# Minibinder substitutions against TsaE

The target was the tRNA threonylcarbamoyladenosine biosynthesis protein TsaE from the Bacteroidota/Chlorobiota group.

Target sequence: MKLGKFTTKNQKETYDLGFRFADELKPGNVVALFGDLGAGKTEFIKGICAYFKVDELVNSPTFTIMNQYIGELDENEIPILHIDLYRIKKSSELKEIGFDEIIFSNDSIKLVEWADKAFGVLPPDTYSINISFKKNNENERIITID

Starting binder sequence: EPTMTYEEALEALKRYLKWIKRKEGKKSKLYREYKKLVKLAEKEGKEKKIMLKILEEIAELVKGLPRVRKSVKKIAKAFEAAN

Structure prediction before any mutation:
């Protein structure tokens, strides 16, 4: 899949884009998601999780900070760590939860919502997903994948 | 627009050094050259112009790794904005 800028017309297209993007992901990769509340970060993540055949209910772990799902890649189980940094207020809180060890691990795919809270902490090969609302259209999104 | 102090930028470069060591190995040319530039940043990088030059050299060094190069450029932009 070629990365870059996409326009999605609705929630289903945002989900489908996440599904298609997931083919780029391998164990150890990190995906950083940026965008305002309700922009579609979790819907994009649901698409990624569907690619990896996740059976669990996928919701943002705003209160627990992290959920772990079991995905499948080439008949092997792969941990998917869904992290939501919305409630993190200081970068020192990331250190307290052991974020470096989690985010730099080689055995999992990490999906990080509100990733601006981790600026400068993420691995250098992190994928960035920026989701914004298109002006004057509540259903459309502009999604930039880098 | 994110900003970074010298200390934050240096710490980010040190995290990347660990990542490069793991991916490329400690005997790789990339790791050894990157390590030299991080040490130079630690020694001389408190001066804005010197730090920006070092960050530019790092971006050129990692040009074969486009996402890594982009991440280094984000550090440089954030550092320039704060200093």
């Amino acid at each position: 899949m070629k990365l870059g800028k996409f326009t999605t017309k609705n929630q289903k297209e945002t989900y489908d884009l996440g599904f298609r993007f997931a083919d780029e992901l391998k164990p150890g990769n990190v995906v950083a998601l940026f965008g305002d509340l309700g922009a579609g970060k979790t819907e994009f993540i649901k698409g990624i999780c569907a690619y990896f055949k996740v059976d669990e209910l996928v919701n943002s772990p705003t209160f627990t900070i992290m959920n772990q799902y079991i995905g499948e890649l080439d008949e092997n189980e792969i941990p998917i760590l869904h992290i939501d940094l919305y409630r993190i207020k200081k970068s020192s809180e990331l250190k307290e939860i052991g974020f470096d060890e989690i985010i730099f691990s080689n055995d999992s795919i990490k999906l990080v919502e509100w990733a601006d809270k981790a600026f400068g902490v993420l691995p250098p090969d992190t994928y960035s997903i920026n989701i914004s609302f298109k002006k004057n259209n509540e259903n459309e999104r502009i999604i930039t994948i880098d | 627009e994110p900003t970074m102090t010298y200390e934050e930028a240096l710490e980010a470069l040190k995290r990347y050094l660990k990542w490069i060591k793991r991916k490329e190995g400690k005997k790789s040319k990339l790791y050894r050259e990157y390590k030299k530039l991080v040490k130079l940043a630690e020694k001389e990088g408190k001066e804005k112009k010197i730090m920006l030059k070092i960050l530019e050299e790092i971006a050129e060094l990692v040009k074969g790794l486009p996402r890594v190069r982009k991440s280094v450029k984000k550090i440089a932009k954030a550092f320039e904005a704060a200093n």

All structures and binding effects were predicted by computation, and none was measured.

## Binder helix 4 and the N-terminal loop

The binder substitution p.Arg67Met greatly reduced predicted binding. From helix 4, Arg67 had lain against target Asp125 and Tyr127, hydrogen-bonding to Tyr127 and the Asp125 backbone. The mutant could not be placed reliably on the target. Methionine offered length but no side-chain hydrogen-bond donors, suggesting that arginine's polar tip mattered.

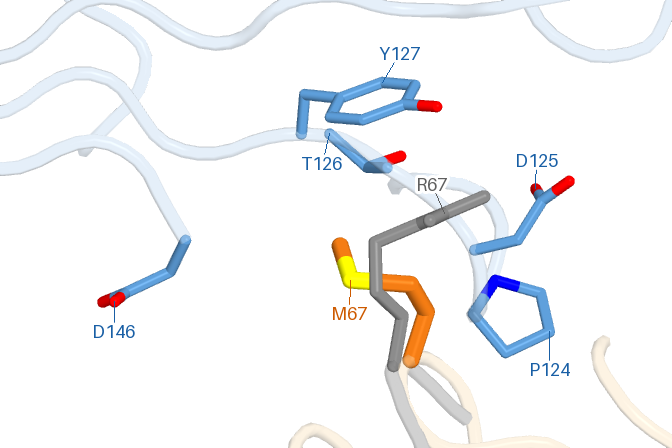
Binder p.Arg67Met overlaid on the parent pose, with the old side chain gray, the new one orange, and target residues including Asp125 and Tyr127 blue. Only one of the repeated predictions is pictured each time, with dashes for its possible hydrogen bonds; some don't hold up in repeat predictions, and the text doesn't count them.

The p.Lys74Tyr mutant ranked lower than the parent sequence. Lys74, further along helix 4, had only grazed target Phe119 and Ser128, yet with tyrosine the binding geometry became uncertain. Such light contacts explained little, although a rigid ring may have fitted less easily than a flexible chain.

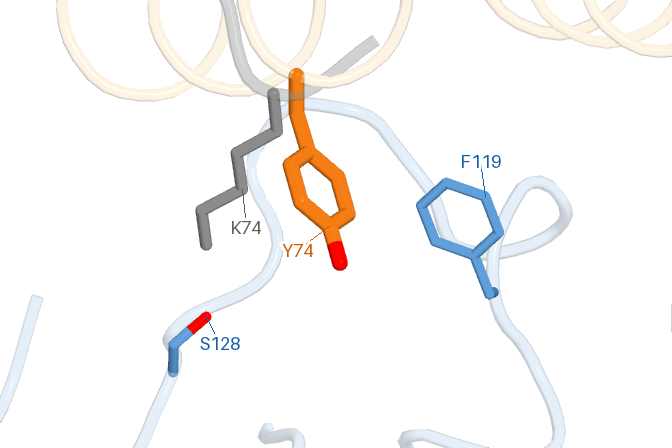
Binder p.Lys74Tyr beside target Phe119 and Ser128.

Combining p.Met4Leu + p.Arg67Phe was predicted to impair binding severely. Met4, in the binder's N-terminal loop, had rested on target Phe119, and phenylalanine could not reproduce the hydrogen bonds of Arg67. No dependable complex emerged. Losing the arginine may have been enough, as it was with p.Arg67Met, so the effect of Leu4 remained unknown.

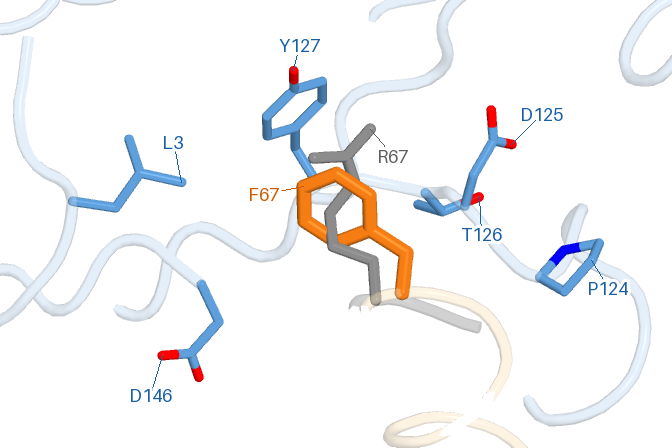
Binder p.Arg67Phe overlaid on the parent pose near target Asp125, Tyr127 and Asp146.

## Binder helix 1

With p.Arg22Ala, predicted binding was essentially unchanged, and the starting sequence remained the parent. Arg22 in helix 1 had leaned on target Phe104 and hydrogen-bonded to its backbone, whereas alanine made no lasting contact. Those interactions therefore appeared dispensable.

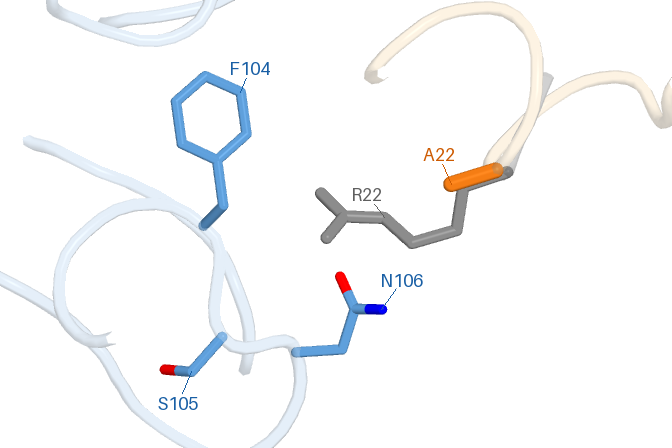
Binder p.Arg22Ala with target Phe104, Ser105 and Asn106.

The pair p.Ala12Thr + p.Arg22Gln improved predicted binding, and this mutant became the parent sequence. Ala12 in helix 1 had merely brushed target Gly120, while threonine settled against it and hydrogen-bonded to its backbone. Gln22 traded the arginine's contacts with target Phe104 for a hydrogen bond to target Asn106. A small hydroxyl-bearing side chain plausibly suited the accessible backbone of a glycine, but neither substitution was tested alone.

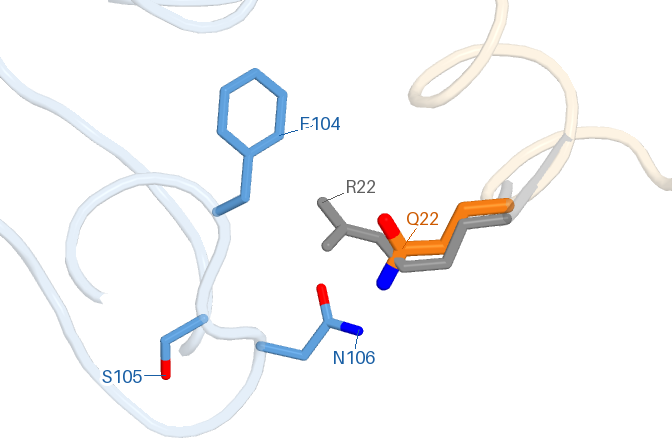
Binder p.Arg22Gln with target Phe104, Ser105 and Asn106.

## Around target Phe119 and away from the interface

The p.Ile75Val mutant ranked about level with the parent sequence and was not kept. Neither side chain at this helix 4 position touched the target consistently, which probably explained why trimming a carbon mattered so little.

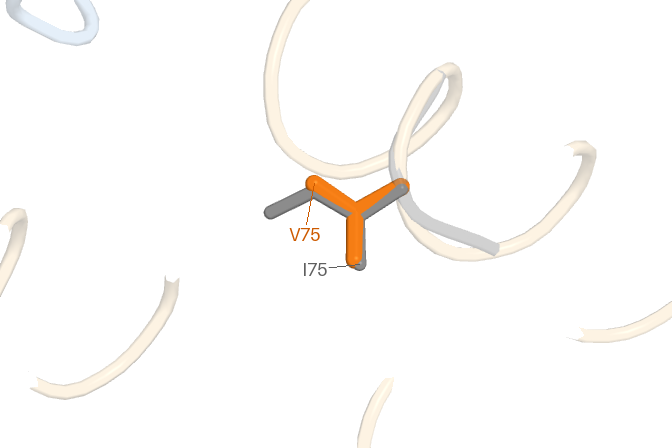
Binder p.Ile75Val, with no target residue near enough to draw.

For p.Pro2Gln + p.Lys74Leu, predicted binding stayed about the same, and neither substitution was retained. Binder Pro2 and Lys74 both lay against target Phe119 in this parent sequence, and their replacements did likewise. The ring seemed to accept different aliphatic surfaces, although opposing effects of the two substitutions could not be excluded.

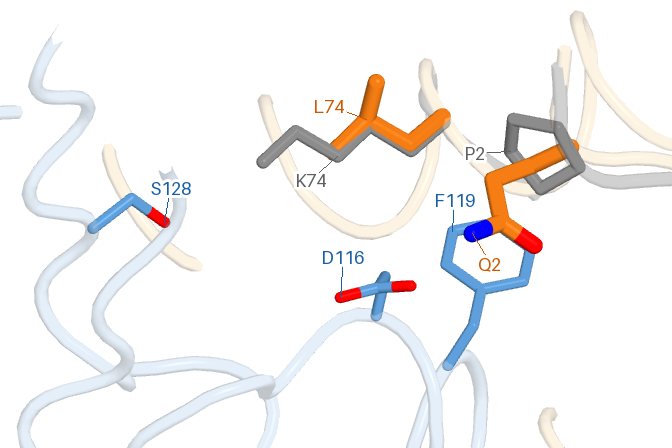
Binder p.Pro2Gln + p.Lys74Leu with target Asp116, Phe119 and Ser128.

The p.Glu57Lys mutant ranked higher and was carried forward as the parent sequence. This charge reversal lay in helix 3, where neither residue had a persistent target partner, so the contacts did not explain the gain. An effect on the binder's overall charge or fold was possible.

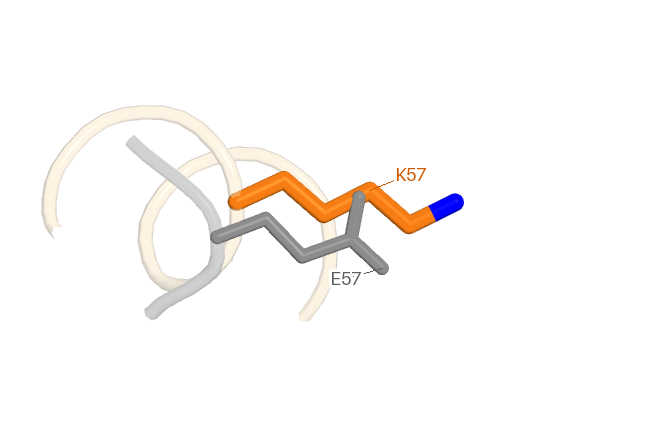
Binder p.Glu57Lys, with no target residue within drawing range.

## The target loop around Pro124

Introducing p.Tyr16Trp + p.Phe79Val was predicted to improve binding, and both substitutions entered the parent sequence. In helix 1, Trp16 preserved the tyrosine's contact with target Pro124 and added a hydrogen bond to the backbone of target Leu122. Position 79 in helix 4 had no regular target contact before or after. Elsewhere, binder Arg15 gained contact with target Phe104, and binder Ile75 with target Phe119. The indole may have helped by covering the proline while donating a hydrogen bond, but its contribution was not separated from that of Val79.

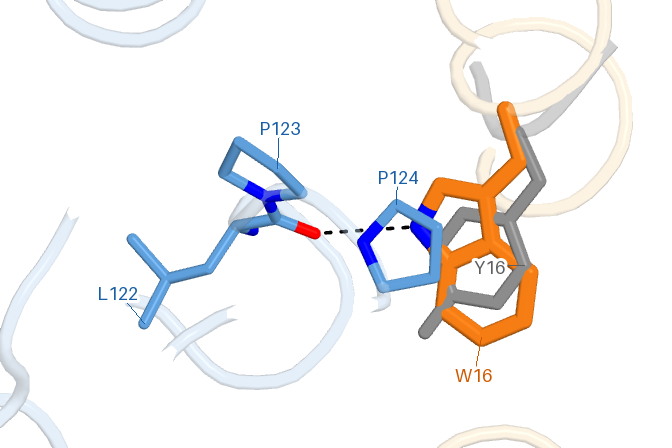
Binder p.Tyr16Trp with target Leu122, Pro123 and Pro124.

After p.Arg67Asn + p.Lys70Arg, predicted binding was sharply reduced. Asn67 still touched target Asp125 but lost the arginine's hydrogen bonds and its contacts with target Tyr127 and Asp146. Nearby in helix 4, Arg70 touched Asp146 without the salt bridge that lysine had formed, and binder Val68 lost contact with Asp125. Asparagine was probably too short, and conserving the charge at position 70 did not conserve the ion pair in this mutant.

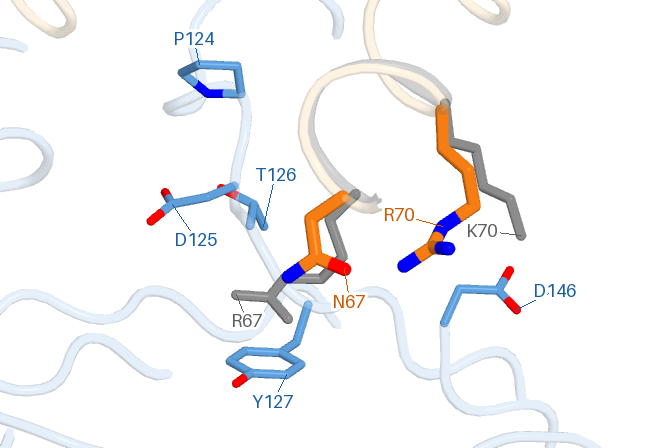
Binder p.Arg67Asn + p.Lys70Arg with target Asp125, Tyr127 and Asp146.

The p.Trp16Tyr + p.Val68Met mutant ranked below the parent sequence. The restored tyrosine stayed on target Pro124 but lacked the hydrogen bond to target Leu122. In helix 4, Met68 kept the valine's contact with Pro124 and formed a main-chain hydrogen bond with it, but lost target Asp125. Binder Trp19 gained a hydrogen bond to Asp125, while binder Ile75 left target Phe119. The new bonds evidently did not compensate. The result fitted a preference for Trp16, though the longer Met68 could also have been responsible.

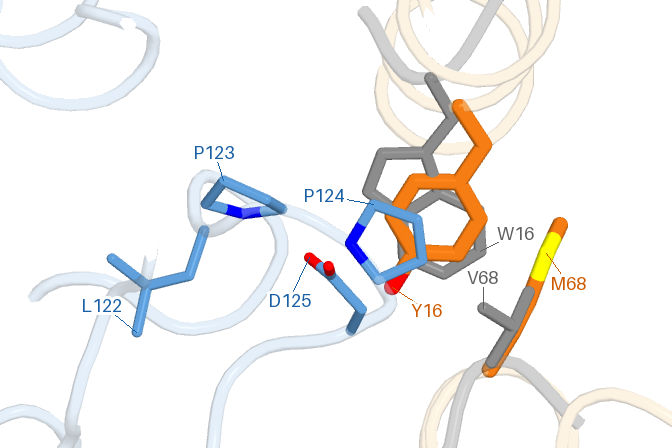
Binder p.Trp16Tyr + p.Val68Met along target Leu122 to Asp125.

Together, p.Arg67Gln + p.Ser71Asp were predicted to impair binding greatly. Ser71 in helix 4 had nestled against target Pro124 and hydrogen-bonded to its backbone, beside the bonds from Arg67 to target Asp125 and Tyr127. The mutant had no well-defined docking position. Glutamine lacked arginine's charge and reach, while aspartate removed a hydroxyl donor and brought negative charge toward an acidic patch. Either could have caused the loss.

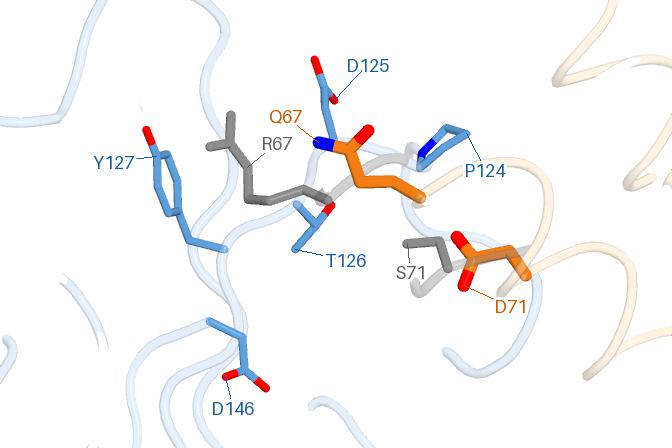
Binder p.Arg67Gln + p.Ser71Asp with target Pro124, Asp125, Tyr127 and Asp146.

## The flanks at target Phe104 and Phe119

The substitution p.Gln22Asn left predicted binding about unchanged and was not adopted. In this parent sequence, Gln22 only skimmed target Phe104 and Asn106, and the shorter asparagine made no sustained contact. Binder Arg15 also lost its contact with Phe104. As with alanine earlier, position 22 seemed to contribute little.

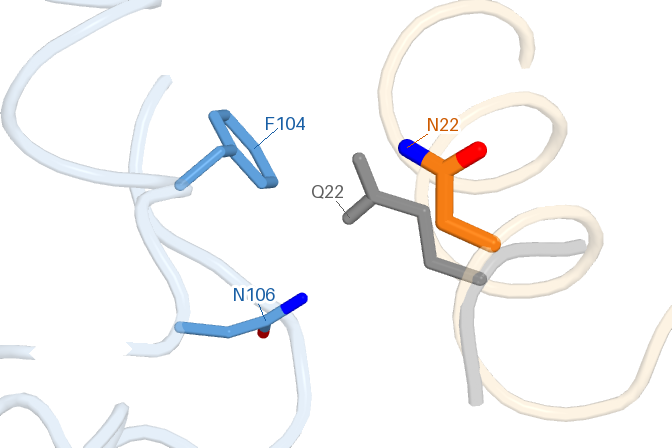
Binder p.Gln22Asn with target Phe104 and Asn106.

The p.Pro2Phe mutant ranked far lower. Phe2 kept the proline's contact with target Phe119 and also reached target Asp116, but binder Ile75 and Ala78 both lost contact with Phe119. Since glutamine had been tolerated here alongside Leu74, the likelier cause was aromatic bulk displacing helix 4 from that ring, rather than the loss of proline itself.

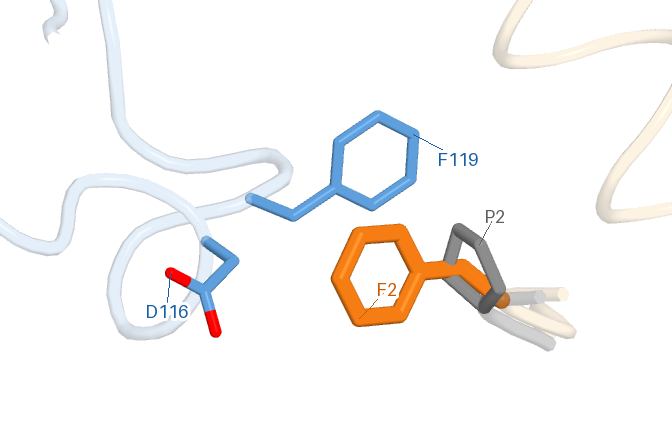
Binder p.Pro2Phe with target Asp116 and Phe119.

## Helices 1 and 4 across the target loop

With p.Val68Arg + p.Ser71Gln, predicted binding was strongly reduced. Arg68 retained the valine's contacts with target Pro124 and Asp125 and added a main-chain hydrogen bond to Pro124. Gln71 still touched Pro124 but lost the serine's hydrogen bond, and binder Arg15 parted from target Phe104. Longer side chains may have fitted poorly this close to the loop, though their individual effects were unresolved.

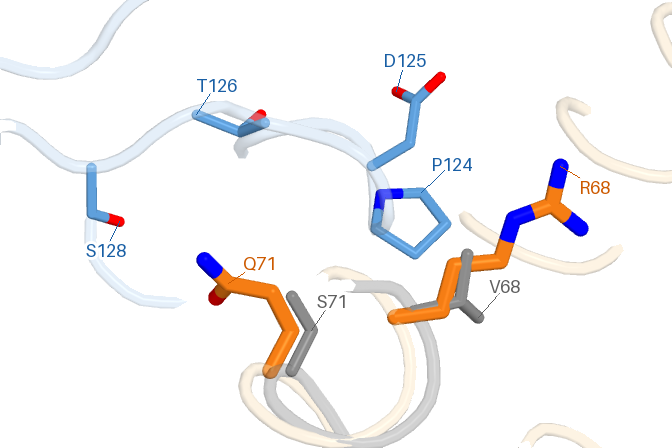
Binder p.Val68Arg + p.Ser71Gln with target Pro124, Asp125, Thr126 and Ser128.

The combination p.Met4Glu + p.Arg15Tyr ranked far below the parent sequence. Arg15 in helix 1 had formed a salt bridge with target Asp100 and lain against target Phe104 and Val121, while Met4 had touched target Phe119. The mutant's placement was unreliable. Tyrosine could not supply the ion pair, and glutamate put a charge where a hydrophobic chain had met a ring, so both were plausible causes.

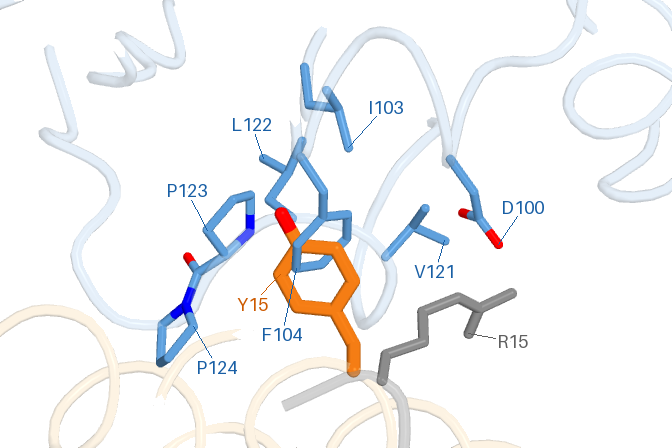
Binder p.Arg15Tyr overlaid on the parent pose near target Asp100, Phe104 and Val121.

On its own, p.Trp19Lys was predicted to impair binding severely. Trp19 in helix 1 had spanned target Phe104, Pro124 and Asp125, and with lysine no trustworthy arrangement of the complex was found. A narrow, charged chain probably could not replace the broad indole surface, even with an aspartate nearby.

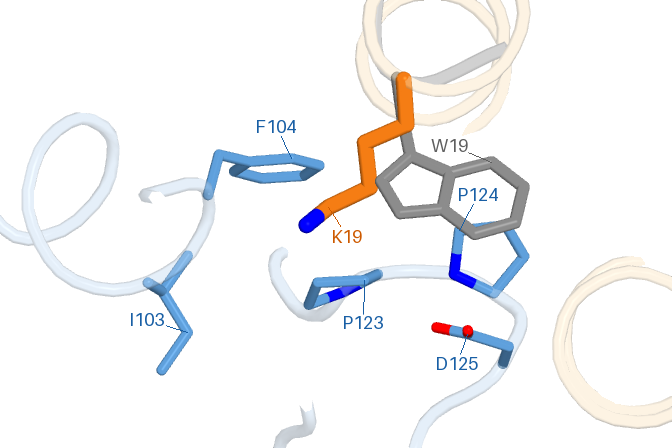
Binder p.Trp19Lys overlaid on the parent pose near target Phe104, Pro124 and Asp125.

## The whole interface

The best design overall carried p.Ala12Thr + p.Tyr16Trp + p.Arg22Gln + p.Glu57Lys + p.Phe79Val. It ranked far higher than the starting binder, and its interface was predicted with confidence.

Final binder sequence: EPTMTYEEALETLKRWLKWIKQKEGKKSKLYREYKKLVKLAEKEGKEKKIMLKILEKIAELVKGLPRVRKSVKKIAKAVEAAN

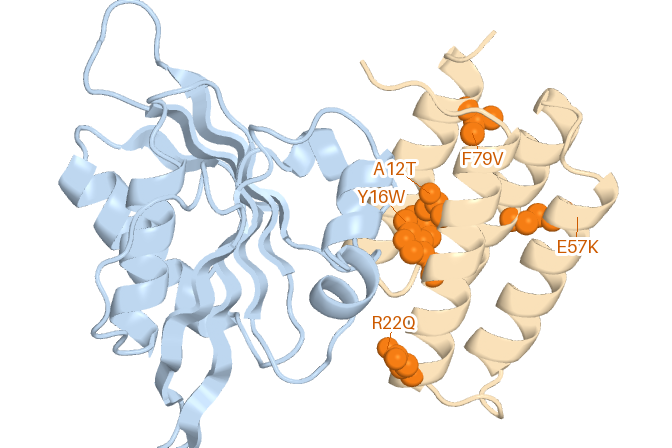
The final complex, with the target pale blue, the binder pale orange and side chains that differ from the start as orange spheres.

The predictions favored a binder that combined hydrophobic contact with hydrogen bonds to the backbone of the target's Phe119–Asp125 loop. Single substitutions gave the clearest support for binder Arg67, a long, charged donor reaching target Asp125 and Tyr127, and binder Trp19, a broad aromatic bridging target Phe104 and Pro124.

Paired substitutions pointed less firmly to binder Thr12, Trp16 and Ser71 as partners for the backbones of target Gly120, Leu122 and Pro124, respectively. They also favored a compact Val68, and salt bridges from binder Arg15 and Lys70 to target Asp100 and Asp146. Around target Phe119, the preferred surface was nonaromatic, formed by binder Pro2, Met4, Ile75, Ala78 and Lys74, which also hydrogen-bonded to target Ser128. Binder position 22 was permissive, and Lys57 was favored without a steady contact.

On the binder, the predictions argued against replacing Arg67 or Trp19 and against aromatic rings at positions 2 and 74. More tentatively, they disfavored long side chains at 68 and 71, acidic ones at 4 and 71, and loss of either salt bridge.